User: A phenylalanine on one of the target's helices lies between a hydrophobic patch and a cluster of charged side chains. The target is a DUF1788 domain-containing protein from Fusobacteriaceae, and the design is a 94-residue minibinder.

Target: MVKIMKDRFKELIKKIKSDEFYNNRGLANEVPFYIFDYNPKYELEIRDFVKNKLLPSLEDNERLKAVEIDIFELLLESMRNDNILDMAFEIEEKKGAKFLYEKLKKSFNTEIIMKYISQKTKEQNFLILTGVGKIFPIVRTHTILNNLQNIFDHTKVLLFFPGEYTSTDLRLFGFEDNNYYRAFKI

Starting binder: MPSEEERERRARERVEELKEEAEVYLADLKSGGNSFLREFLARGKLIDLNAAITVEQARKVFAGVLRLYLAAFGPKMSPEDREAVEREARELES

How do they meet?

Model: That residue is target F72, and the binder's second helix lies across it. Binder F36, L37, F40 and L41 cover the hydrophobic patch, while binder D48 and A51 face the charged end of the site. All structures and binding outcomes here come from computation rather than experiment. The starting design is the reference until a mutant improves on it.

User: Binder D48 forms salt bridges with target R47 and K134 but sits near the like-charged E73, and binder A51 rests on target E43 and L44. Which way does binding move with D48S/A51G?

Model: Neither way, as predicted, so the reference stays. S48 hydrogen-bonds to target K134, and G51 only grazes target L44. Relief from repulsion may offset the lost salt bridges and packing.

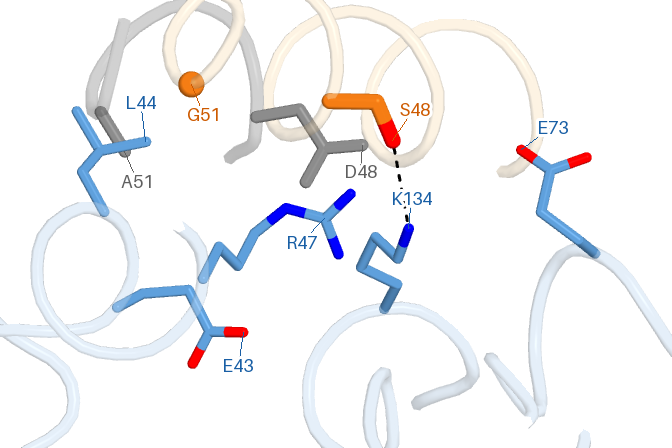
D48S/A51G, with old side chains in gray, new in orange, and target E43, L44, R47, E73 and K134 in blue. Each close-up shows one of several predicted models, with close polar atoms joined by dashes; the text counts only contacts that most of the models share.

User: Binder F36 lies against target Y101, P137 and I138, and binder A51 against target E43 and L44. Does F36Y/A51S tighten or loosen binding?

Model: It loosens it greatly, by the look of the prediction. No reliable bound arrangement emerges. The tyrosine hydroxyl may be hard to bury, but the two mutations are not separated.

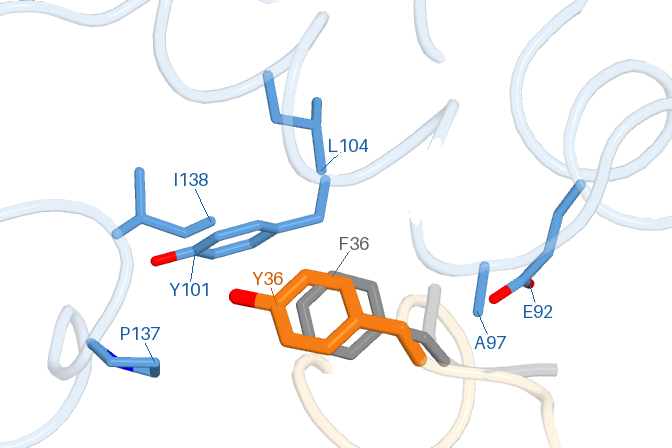
F36Y beside target Y101, P137 and I138.

User: Binder R43 hydrogen-bonds to the backbone of target F136, while binder I53, in a loop, has no steady partner. Is binding lower or higher after R43W/I53N?

Model: Predicted binding is far lower, and the binder cannot be placed with confidence. A rigid tryptophan may fit poorly where flexible arginine reaches the backbone, though I53N could also disturb the loop.

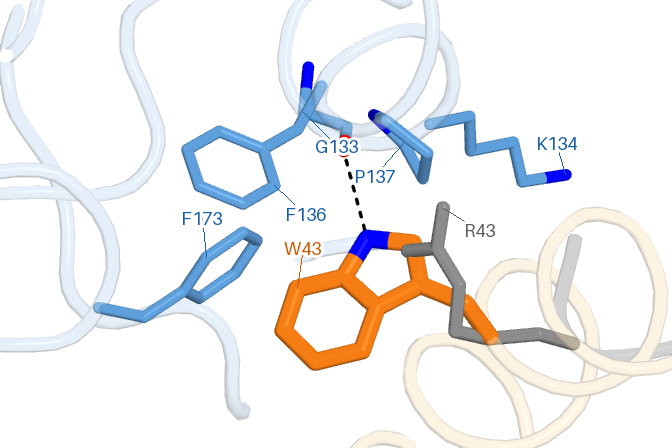
R43W near target G133, K134 and F136.

User: Binder K45 touches target F72 and pairs with target E73. What direction does binding take with K45L/A51S, which also changes the alanine on target E43 and L44?

Model: Upward: predicted binding improves, and this mutant becomes the reference. L45 has no steady contact, but S51 fits against target K41, E43 and L44 and hydrogen-bonds to the L44 backbone. Binder I53 and L68 also reach target E45 and F89, respectively. The new hydrogen bond is a plausible reason, though K45L may contribute. Since serine is tolerated here, F36Y looks the likelier cause of the F36Y/A51S loss.

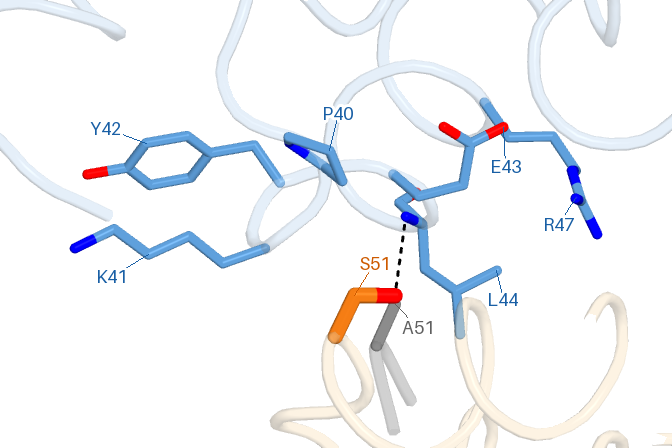
A51S beside target K41, E43 and L44.

User: Binder G44 just brushes target K134. With G44A, is binding tightened or loosened?

Model: Tightened, in the model, and G44A joins the reference. The added methyl group meets target F72 and K134. It probably fills a small gap, and alanine also favors a helix more than glycine does.

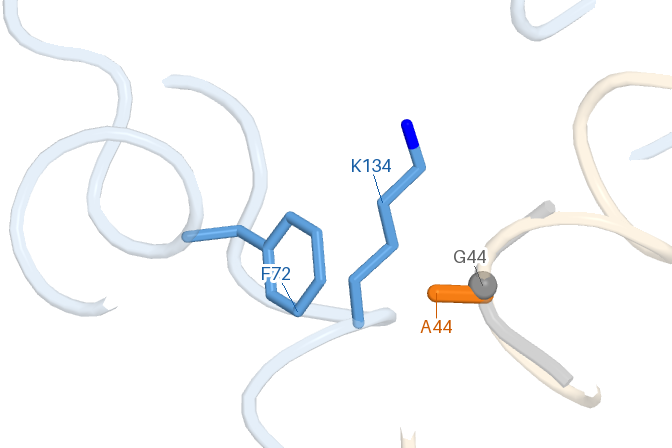
G44A with target F72 and K134.

User: Binder S51 holds that hydrogen bond to the target L44 backbone. Is binding lower or higher after S51V?

Model: Much lower, by prediction. V51 touches target E43, L44 and R47, but its side chain cannot hydrogen-bond, and binder I47 and D48 lose packing nearby. The missing hydroxyl and the branched bulk may both matter this close to the target backbone.

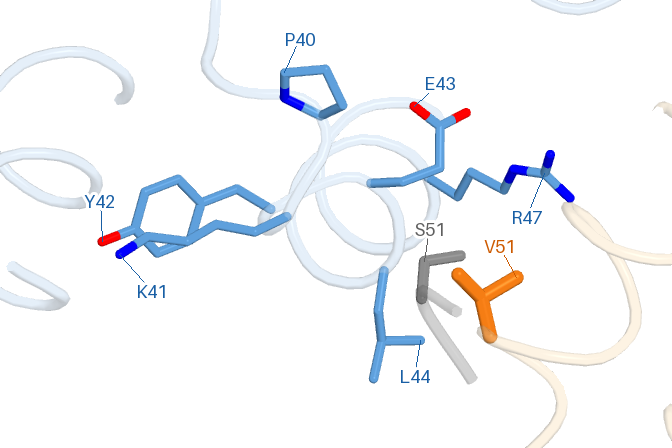
S51V beside target E43, L44 and R47.

User: Binder N50 has no lasting contact, and binder K76 only skims target E93. Which way does N50L/K76G move binding?

Model: Sharply downward in the prediction, with no dependable docking. The old contacts do not explain so large a loss, though glycine might destabilize the binder's third helix.

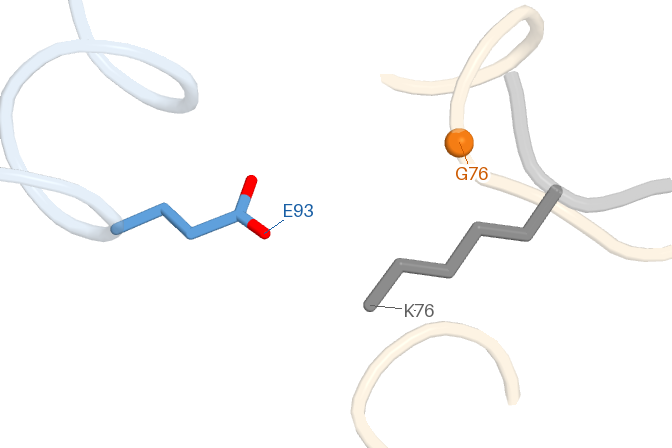
K76G near target E93, with the mutant laid onto the reference pose.

User: Binder L37 nestles among target A88, F89 and L100, and binder I47 touches target E43. Does L37R/I47K tighten or loosen binding?

Model: It is predicted to loosen it severely, leaving the binder's position uncertain. Burying arginine's charge in a hydrophobic pocket is probably costly, but I47K may share the blame.

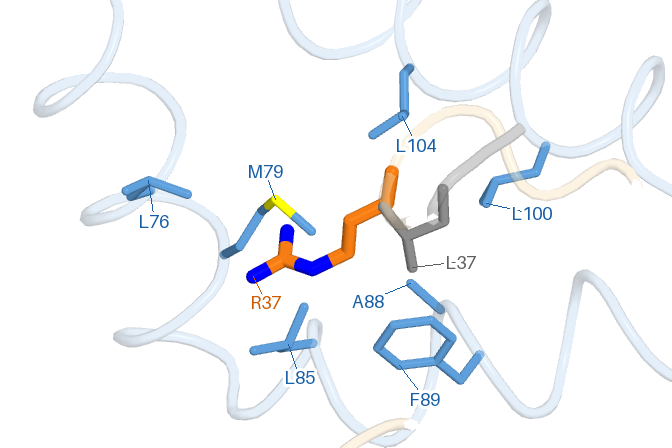
L37R among target A88, F89 and L100, with the mutant laid onto the reference pose.

User: Binder F36 now contacts target A97, Y101, L104, P137 and I138, and binder A72 sits on target F89. Is binding lower or higher after F36L/A72E?

Model: Lower, as computed. L36 keeps a backbone hydrogen bond to target E92 but packs only against Y101, and E72 hardly reaches target F89. Leucine seems unable to span the pocket as the ring does, and glutamate is a poor partner for an aromatic face.

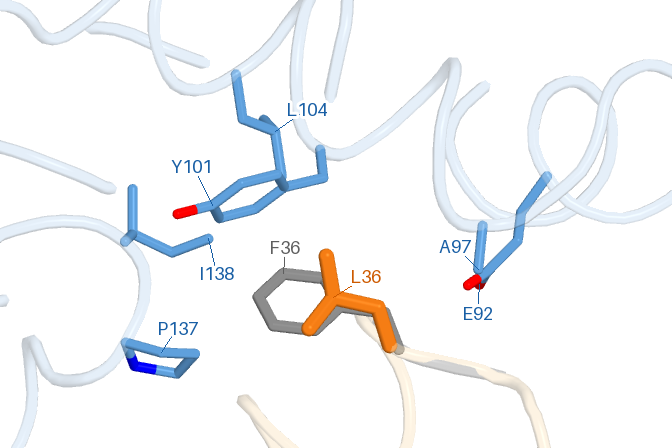
F36L with target E92, Y101, P137 and I138.

User: F36R/R43P replaces that same ring along with binder R43, which now lightly touches target F136 and F175. In which direction does binding go?

Model: Steeply downward, the model suggests, and no trustworthy complex results. Arginine would bring charge into a largely nonpolar pocket, and proline could break the main binding helix. Either might be enough.

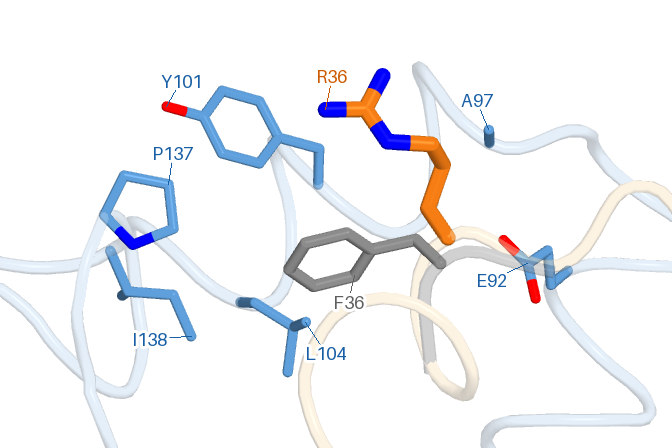
F36R with target Y101, L104, P137 and I138.

User: R43V/S51E changes that lightly engaged arginine and the serine bonded to target L44. Is binding tightened or loosened?

Model: Loosened a great deal, going by the prediction, with no well-defined placement. Glutamate would put bulk and negative charge beside target E43, while valine is a weak helix former. Their shares are unknown.

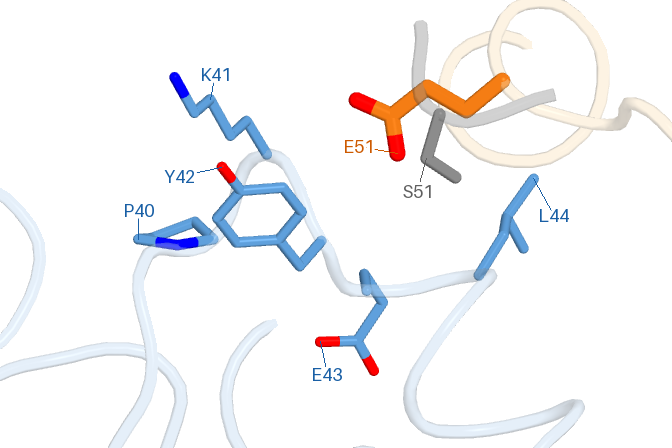
S51E beside target K41, E43 and L44.

User: Binder I47 leans on target E43, and binder Q57 on target L44. Is binding lower or higher after I47K/Q57R?

Model: Modelled binding is far lower. K47 makes a backbone hydrogen bond with target R47, and R57 forms a salt bridge with target E73. However, binder F36 loses target L104 and P137, and binder F40 loses target F72. The binder appears to shift, trading hydrophobic packing for polar contacts that do not make up for it.

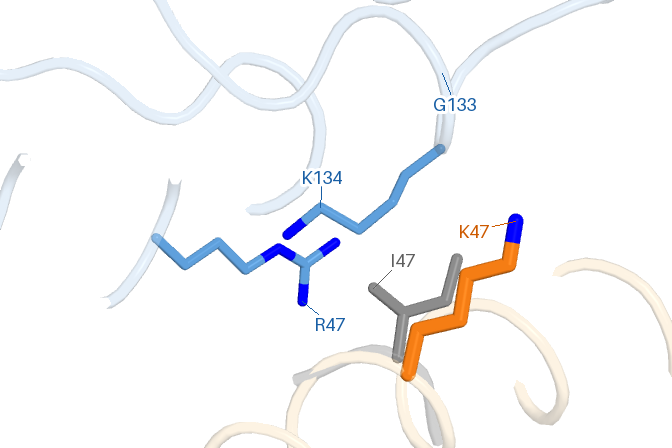
I47K near target R47, G133 and K134, with the reference binder laid onto the new pose.

User: Binder A44 fits against target F72 and K134, and binder L68 against target F89. Which way does binding go with A44Y/L68I?

Model: Downward, by a large predicted margin. Y44 keeps both partners and hydrogen-bonds to the target F136 backbone, but binder L41 comes off target F72, and I68 only grazes target L85 and F89. Tyrosine may wedge the helix away, and isoleucine may weaken the packing alongside.

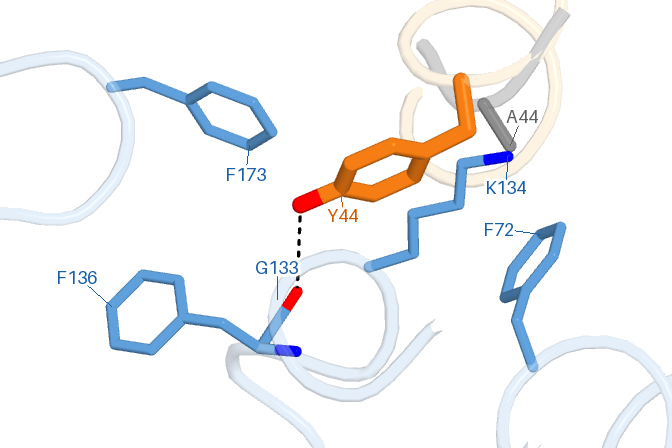
A44Y with target F72, K134 and F136.

User: Binder A84, in the fourth helix, makes no steady target contact. Does A84R tighten or loosen binding?

Model: Seemingly neither, in the model, so the reference is unchanged. R84 finds no partner either, probably because it lies away from the interface.

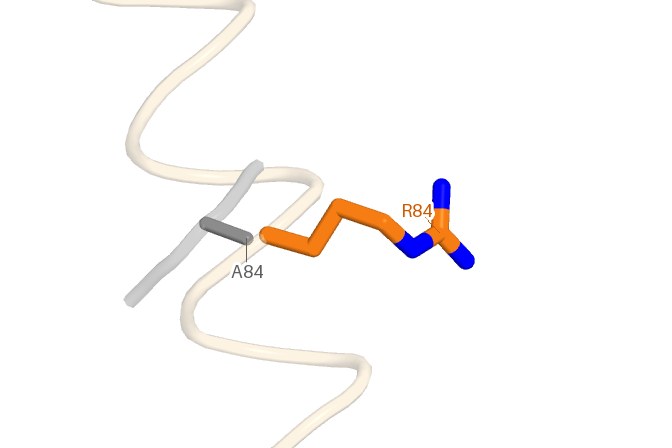
A84R, with no target residue close enough to draw.

User: Binder N34 brushes target A97, while binder F40 sits among target F72, L75, I135, P137 and I138. Is binding lower or higher after N34L/F40I?

Model: It is expected to be lower. L34 has no stable contact, I40 retains only target I138, and binder F36 loses its hold on that residue. The shorter isoleucine probably leaves the pocket underfilled, although N34L is not tested separately.

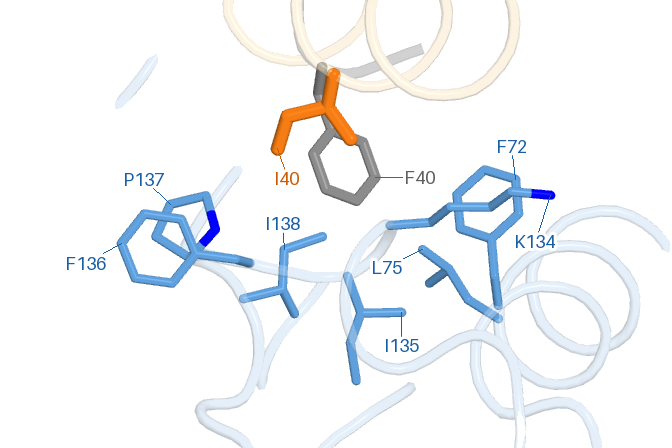
F40I among target F72, L75, I135 and I138.

User: Binder F40 and A44 both touch target F72, from neighboring helical turns. What direction does binding take with F40V/A44F?

Model: Strongly downward, by computation, and the bound geometry is unresolved. Moving the ring along by a turn plausibly empties the large pocket while crowding the small gap.

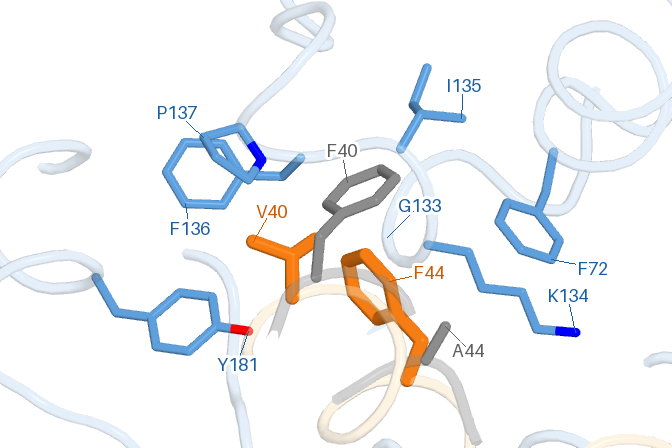
F40V/A44F with target F72, K134, I135 and P137.

User: Binder A72 rests on target F89, and binder K76 is in faint contact with target E93. With A72L/K76S, is binding tightened or loosened?

Model: Loosened, judging by the prediction. L72 still meets target F89, while S76 has no steady partner. The contacts give no clear cause, though extra bulk or a lost positive charge near target E93 could matter.

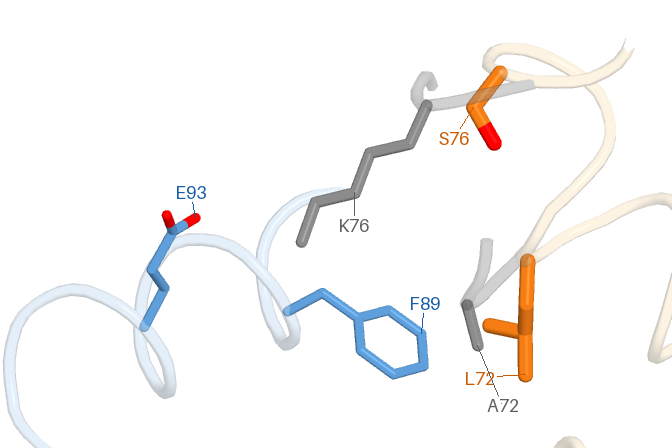
A72L/K76S with target F89 and E93.

User: Neither binder E20 nor binder E39 touches the target consistently. Is binding lower or higher after E20R/E39H?

Model: Predicted binding is higher, and this mutant becomes the reference. Neither new side chain makes a steady contact, though binder R43 gains a hydrogen bond to the target G133 backbone. Direct contacts do not explain the gain. Removing negative charge may suit a site bordered by glutamates, or may free binder R43 to reorient.

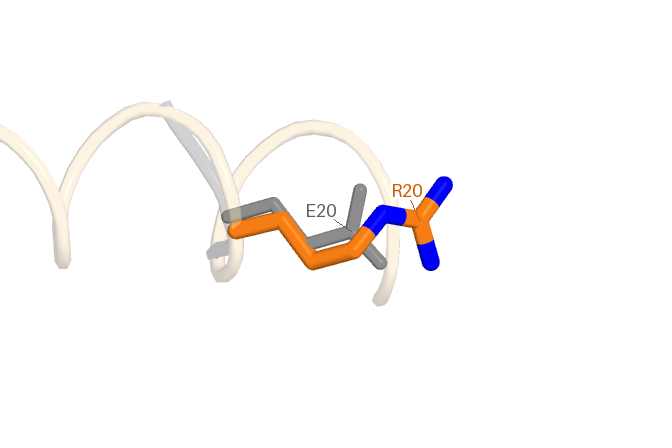
E20R, with no target residue near enough to show.

User: Which design is best overall?

Model: The one carrying E20R/E39H/G44A/K45L/A51S, which is predicted to bind far better than the start and has a confidently modelled interface.

Its sequence: MPSEEERERRARERVEELKREAEVYLADLKSGGNSFLRHFLARALLIDLNSAITVEQARKVFAGVLRLYLAAFGPKMSPEDREAVEREARELES

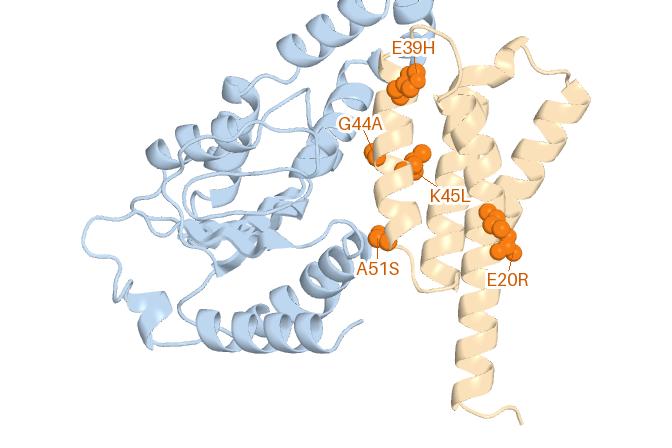
The whole final complex, with the target in pale blue, the binder in pale orange and side chains that differ from the start as orange spheres.

User: What does this target want from a binder?

Model: The predictions favor a helix with a large hydrophobic cluster at one end. Binder F36 lies against target Y101, P137 and I138, binder L37 against target A88, F89 and L100, and binder F40 and L41 against target F72. Farther along, they favor small side chains: alanine at binder position 44, beside target F72 and K134, and serine at 51, bonding to the target L44 backbone. Binder R43 adds hydrogen bonds to the target backbone, I47 supplies nonpolar packing, and L68 and A72 cover target F89. A less negative binder surface may also help.

They disfavor smaller or more polar residues in the hydrophobic cluster, bulk at binder positions 44 and 51, lysine at 47, and proline or glycine in place of binder R43 or K76. Most of these warnings rest on paired mutations, so the firmest single-position lessons are to prefer alanine over glycine at 44 and serine over valine at 51.